A nanobody against a PqqD family peptide modification chaperone

The surface covered by the binder was a mostly helical face of a PqqD family peptide modification chaperone, where hydrophobic side chains lay among charged ones. The binder was a 120-residue nanobody with three binding loops, CDR1, CDR2 and CDR3.

Target sequence: MLENKKPLLAKNLKIIEYVGILYATFDGERIWEIDRGTYAVMRMCDGKKTVKEIAKEIAEKIDSTVEDVLPTLERILTDLEKHKFITFL

Starting binder sequence: QVQLQESGGGLVQAGGSLRLSCAASGRTANILSMAWFRQTPGKEREFVAAIDLILGETLYADSVKGRLTISRGNAKNTVSLQMNVLKPDDTAVYYCAAQPGKILDERDYWGQGTQVTVSS

All structures and binding outcomes here were computed by prediction, and none was measured. Numbering ran sequentially along each chain, with no antibody scheme. A script chose the swaps, all in the binder, and each variant was built on the running best, initially the starting design.

Variant L59Q with P100R: binding was predicted to be on par with the running best. In CDR2, L59 had rested against target R36, while glutamine hydrogen-bonded to it and also reached target E17. In CDR3, arginine gave up proline's backbone hydrogen bond to target R75 and only grazed the surface, and binder K102 lost its salt bridge to target E33. Gains and losses may have cancelled. Neither swap was kept.

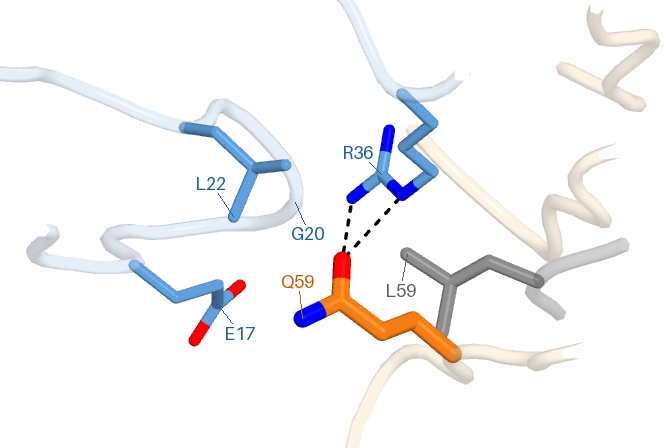
L59Q beside target E17, G20, L22 and R36, with the old side chain gray, the new one orange and target residues blue. Throughout, dashed lines are the polar contacts of just the one model drawn; the description keeps to bonds found in a majority of the models.

Next came I54Q, which diminished predicted binding. The CDR2 isoleucine had nestled against target G37, A40, V41 and I58, a nonpolar patch that would probably offer an amide little in return for shedding water. The variant could not be placed reliably, so its contacts were unknown, and it was dropped.

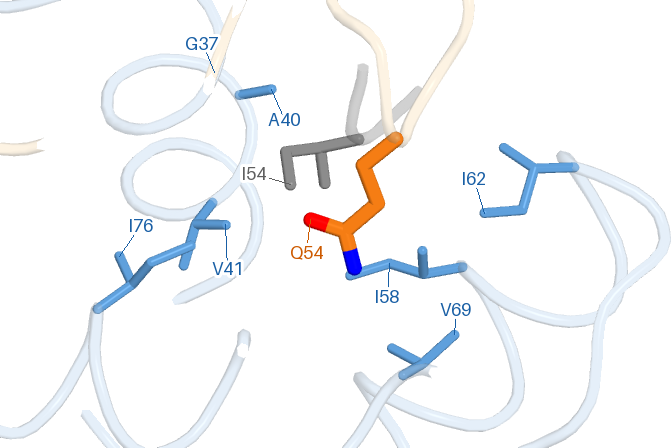
I54Q laid onto the earlier design's pose, near target G37, A40, V41 and I58.

The N30S variant was expected to bind about as tightly as the running best. In CDR1, N30 had hydrogen-bonded to target R75, whereas the shorter serine only brushed target T72. Binder P100 also lost its backbone bond to that arginine, suggesting that these bonds contributed little at this stage. N30 stayed.

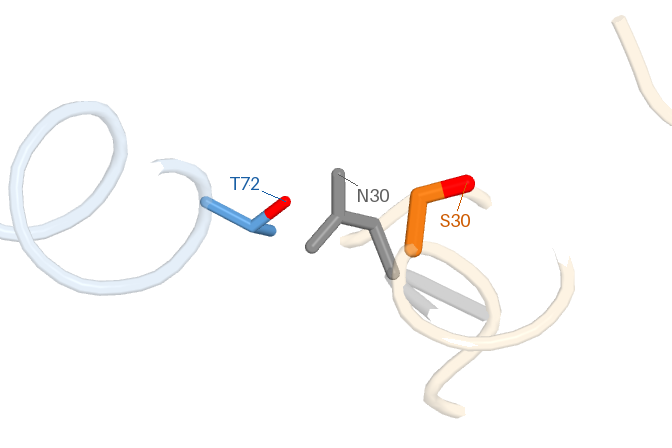
N30S near target T72, with the old binder laid onto the new pose.

With E57T, the binder was modelled to hold the target more loosely. The CDR2 glutamate had formed a salt bridge with target R43, which a short, neutral threonine cannot reproduce. That was the likely cost, although no dependable pose emerged to confirm it. E57 was retained.

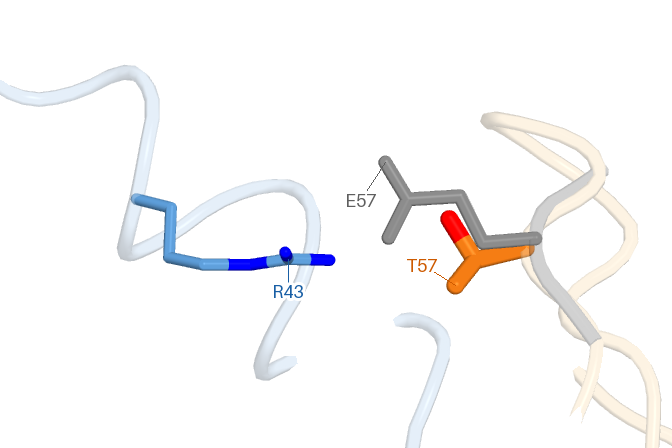
E57T laid onto the earlier design's pose, beside target R43.

For the I54S variant, the computed result was a loss relative to the running best. Its placement was uncertain, but serine has little surface to replace isoleucine's packing against target G37, A40, V41 and I58. Both a longer and a shorter polar residue had now fared worse, pointing to a need for hydrophobic contact. I54 stayed.

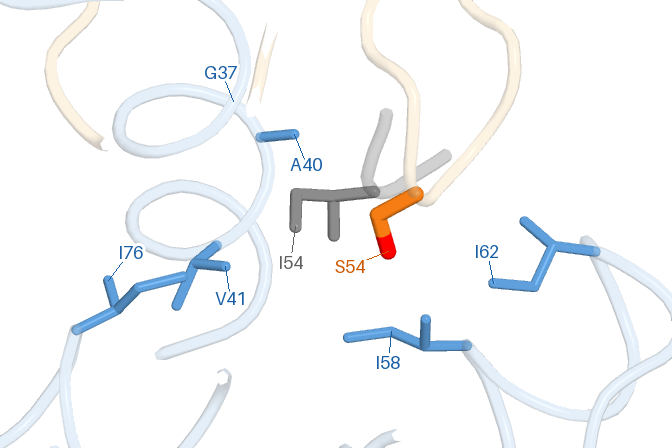
I54S laid onto the earlier design's pose, among target G37, A40, V41 and I58.

Predicted binding after D52T was reduced, and the swap was discarded. In CDR2, D52 had lain against target R36, and the variant gave no trustworthy pose. Losing a negative charge near an arginine may have mattered, as may threonine's branching, but the contacts did not settle the cause.

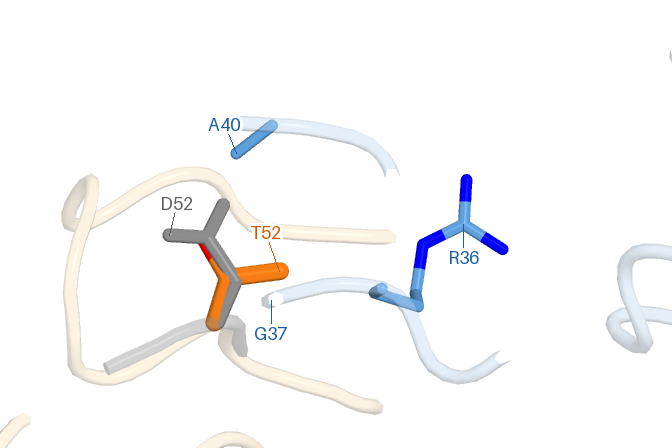
D52T laid onto the earlier design's pose, near target R36, G37 and A40.

Variant L104Q: binding was predicted to be tighter than that of the running best. The CDR3 leucine had leaned on target D79. Glutamine instead lay against target W32 and hydrogen-bonded to the backbone of target E33 through both its own backbone and its side chain. Binder I103 also reached W32, and binder G101 gained a backbone bond to target R75. This pairing apparently outweighed the loss of the salt bridge between binder K102 and target E33. L104Q was carried forward.

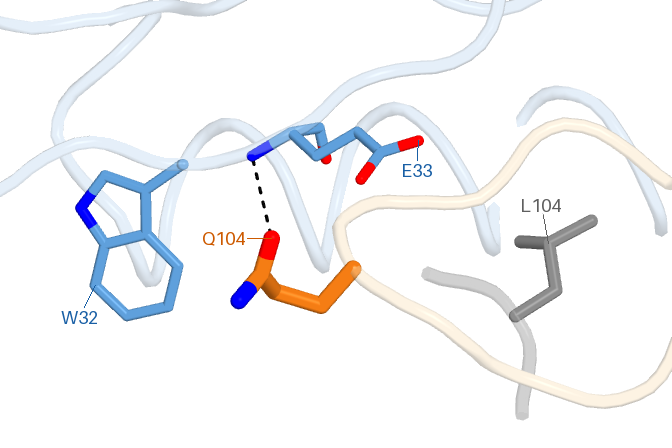
L104Q beside target W32 and E33, with the old binder laid onto the new pose.

A29V was examined next, and it diminished modelled binding. Alanine and valine both touched target D68 from CDR1, so the contacts did not explain the decline. Extra nonpolar bulk beside a carboxylate may simply have been unwelcome. A29 remained.

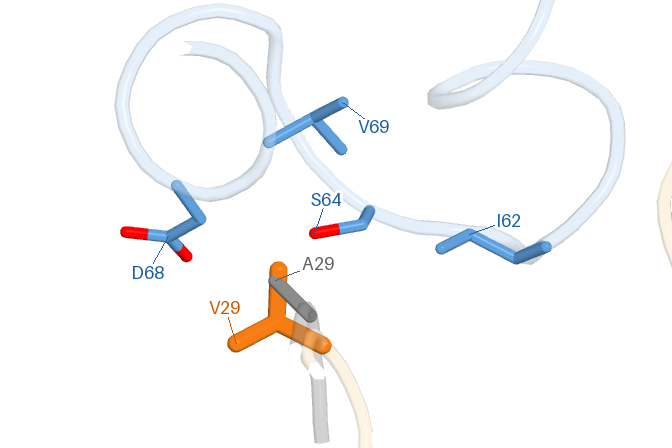
A29V near target I62, S64, D68 and V69.

The L32T variant was expected to bind more weakly than the running best. The CDR1 leucine had covered target G37, whereas threonine hydrogen-bonded to target D35 and the pose shifted. Binder N30 switched its hydrogen bond from target T72 to R75, while binder A29 and L55 left target D68 and R43, respectively. The new contacts seemingly did not repay the rearrangement, and L32 was kept.

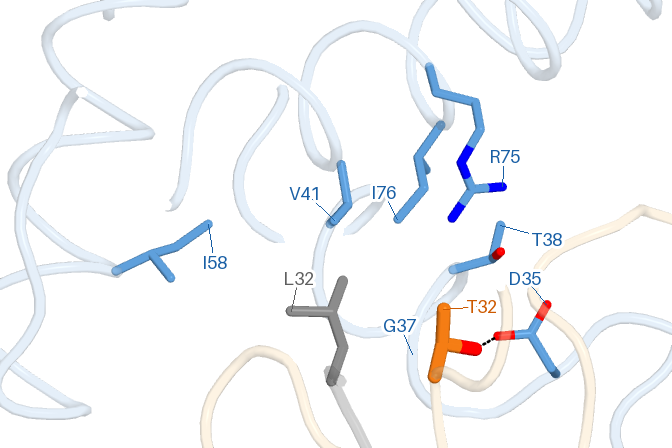
L32T among target D35, G37, T38 and R75.

With G101L and I103K together, the binder was predicted to hold more loosely. In CDR3, I103 had sat among target W32, I34, D79, L80, H83 and F85, but lysine only skimmed target T72, R75 and D79. Leucine met target T72 and I76 in place of glycine's backbone bonds to target D35 and R75. Vacating a largely hydrophobic pocket was a plausible cost, though neither swap was tested alone. Both were dropped.

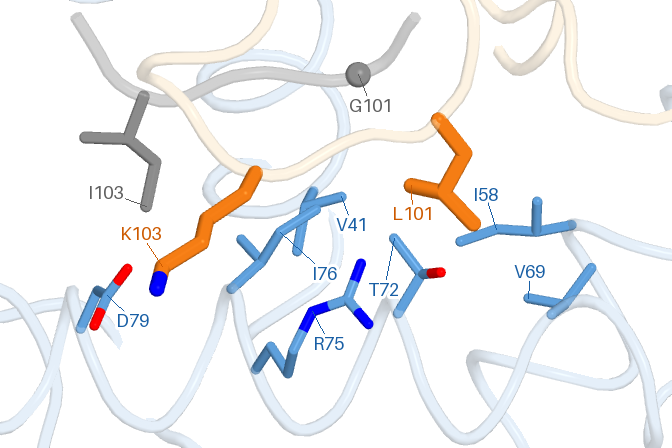
G101L and I103K near target T72, R75, I76 and D79, with the old binder laid onto the new pose.

For L32F, the computed result was rough parity with the running best. Phenylalanine preserved leucine's contact with target G37 and extended to target V41, I58, I62, T72 and I76. The broader packing brought no clear benefit, for reasons the contacts did not reveal, and the swap was not adopted.

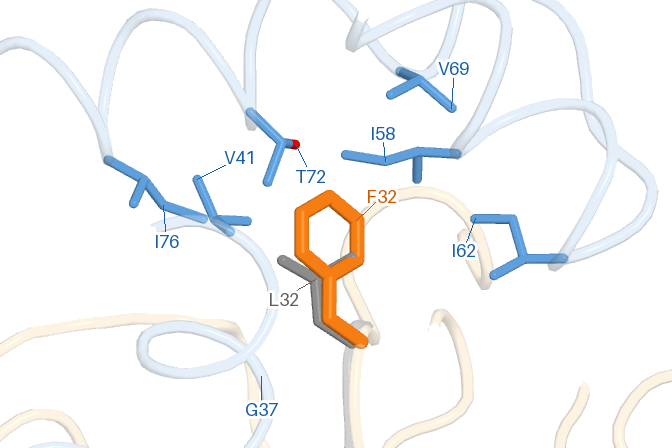
L32F among target G37, V41, I58, I62, T72 and I76.

Predicted binding after Q104H was reduced. Histidine maintained the backbone pairing with target E33 but lost glutamine's side-chain hydrogen bond to that backbone and its contact with target W32. This suggested that the flexible amide side chain mattered beyond the main-chain pairing. Q104 stayed.

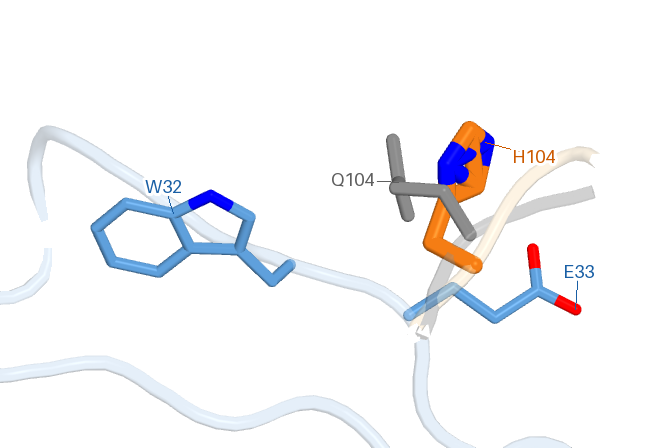
Q104H beside target W32 and E33.

Variant Q104Y: binding was predicted to be far looser than that of the running best. No reliable arrangement was found, and the swap was rejected. Like histidine, the larger tyrosine probably could not imitate the way glutamine lay along target W32 while bonding to the backbone of target E33.

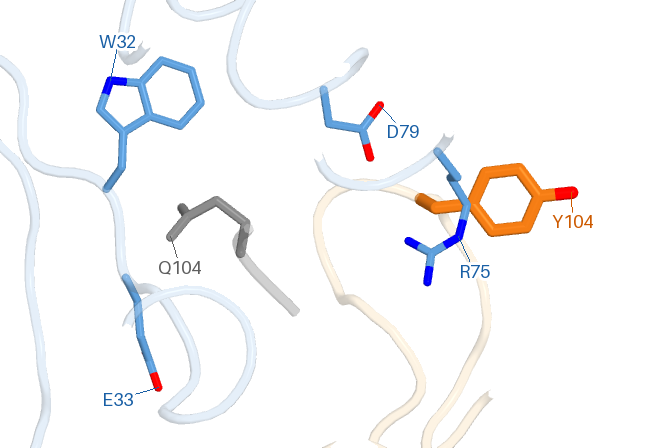
Q104Y laid onto the earlier design's pose, near target W32, E33, R75 and D79.

Next came L55D, which sharply diminished predicted binding and left the pose unresolved. The CDR2 leucine had rested on target A40 and R43. Although aspartate can pair with arginine, this spot seemed to call for nonpolar cover over the alanine and perhaps the arginine's hydrocarbon stem. L55 was retained.

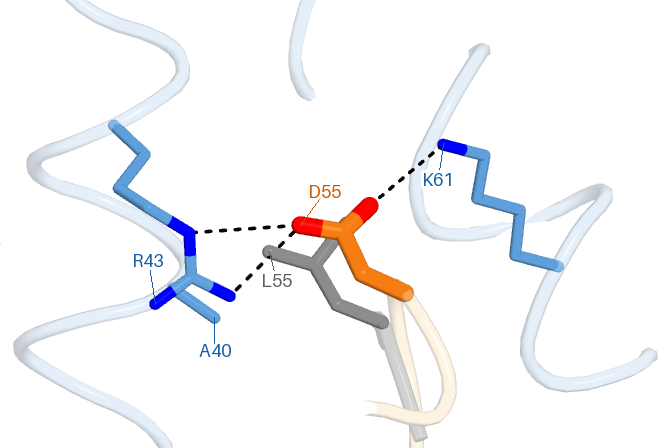
L55D near target A40, R43 and K61.

The variant combining G101P and K102S was expected to bind more tightly than the running best. In CDR3, proline kept glycine's backbone bond to target R75, lost the one to target D35, and added packing against target T72 and I76. Serine kept backbone hydrogen bonds to target D35 and T38, though lysine's backbone-to-backbone bond with D35 disappeared, as did binder P100's bond to R75. Proline may have stiffened the loop while adding nonpolar contact, but the credit could not be divided. Both swaps were carried forward.

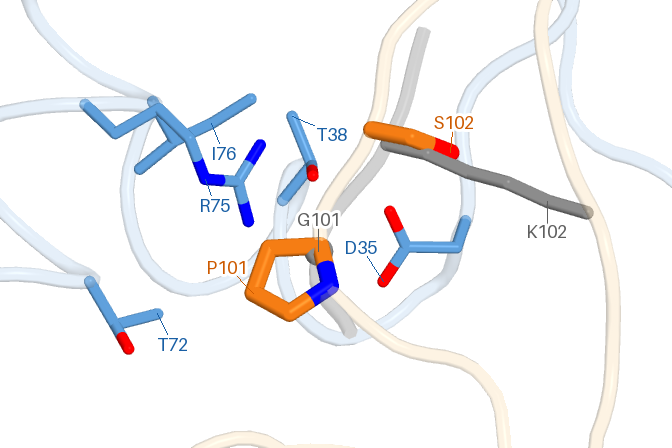
G101P and K102S among target D35, T38, T72, R75 and I76.

With L32V and L55I, the binder was modelled to hold far more loosely. Valine still touched target G37 but fell short of target I62, and isoleucine kept target A40 while trading R43 for K61. Binder A29, N30 and S33 lost contacts with target D68, T72 and R36, respectively, despite gains elsewhere. Branching close to the backbone may have unsettled the loops, though neither swap could be blamed alone. The pair was discarded.

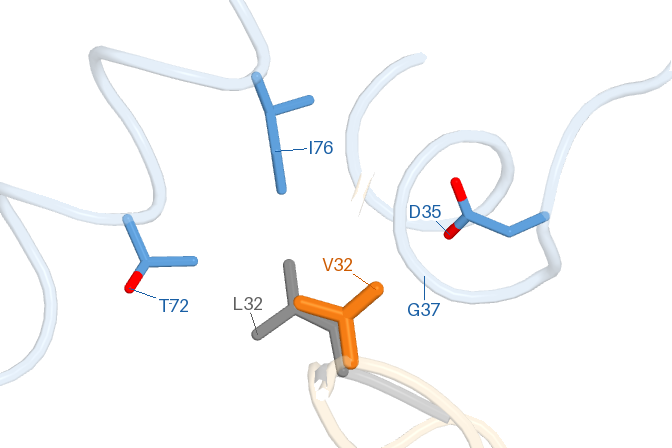
L32V near target D35, G37, T72 and I76, with the old binder laid onto the new pose.

For I54F, the computed result was a large loss relative to the running best. Isoleucine had been touching target A40 and I58, and the variant could not be positioned with any certainty. Alongside the glutamine and serine results, this implied that the site needed a suitable shape as well as hydrophobicity. I54 stayed.

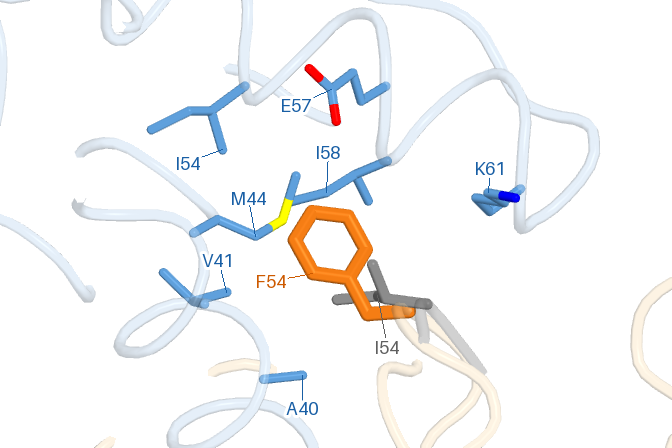
I54F laid onto the earlier design's pose, near target A40, V41, M44, I58 and K61.

Predicted binding after N30S with I103V was essentially unchanged. Serine lost asparagine's hydrogen bond to target T72. Valine no longer reached target L80 but stayed against target W32, I34, D79, H83 and F85, so the pocket appeared to tolerate a smaller hydrophobic residue, at least in this pairing. Neither swap was kept.

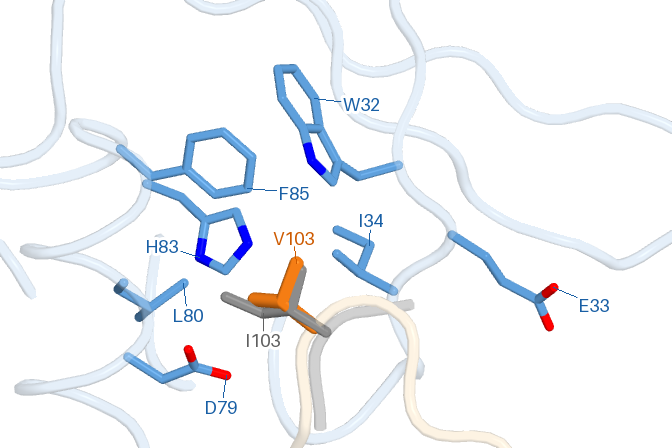
I103V among target W32, I34, D79, L80, H83 and F85.

Variant L55F: binding was predicted to be tighter than that of the running best. Phenylalanine held leucine's contacts with target A40 and R43 and extended to target M44, while binder A29 gained target V69. An aromatic ring can lie favorably against both arginine and methionine, which may explain why it suited a site where aspartate had fared badly. The swap was kept.

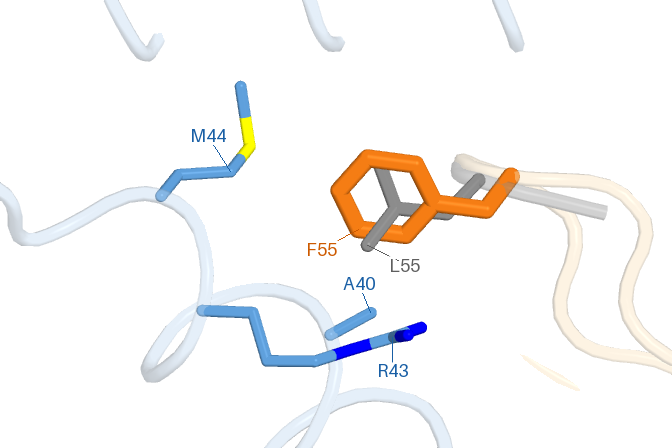
L55F beside target A40, R43 and M44.

The overall best design carried L55F, G101P, K102S and L104Q, and was predicted to bind far better than the start, with a confidently modelled interface.

Final binder sequence: QVQLQESGGGLVQAGGSLRLSCAASGRTANILSMAWFRQTPGKEREFVAAIDLIFGETLYADSVKGRLTISRGNAKNTVSLQMNVLKPDDTAVYYCAAQPPSIQDERDYWGQGTQVTVSS

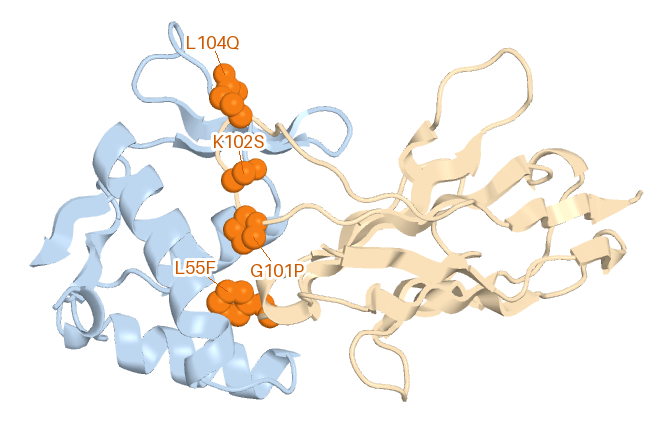
The whole final complex, with the target pale blue, the binder pale orange and side chains that differ from the start as orange spheres.

Against this target, the predictions favored an interface carried by CDR2 and CDR3. In CDR2, they favored isoleucine at binder position 54, against target A40, M44 and I58, and phenylalanine at position 55, over target A40, R43 and M44. Acidic residues were preferred to threonine at binder positions 52 and 57, and both formed salt bridges with target R43 in the final model.

In CDR3, they favored binder P101 and S102 as a pair, with proline against target T72 and I76 and the serine backbone bonded to target D35 and T38. Binder position 103 suited isoleucine, or apparently valine, in the pocket around target W32, I34 and F85. Position 104 did best with glutamine bonded to the backbone of target E33. In CDR1, position 30 tolerated serine, and position 32 accepted leucine or phenylalanine.

The predictions disfavored polar or aromatic residues at binder position 54, aspartate at 55, rings at 104, threonine at 32 and valine at 29, along with the pairs G101L with I103K and L32V with L55I. Added contacts alone did not ensure a predicted gain, and the shape and polarity of each side chain appeared to count for more.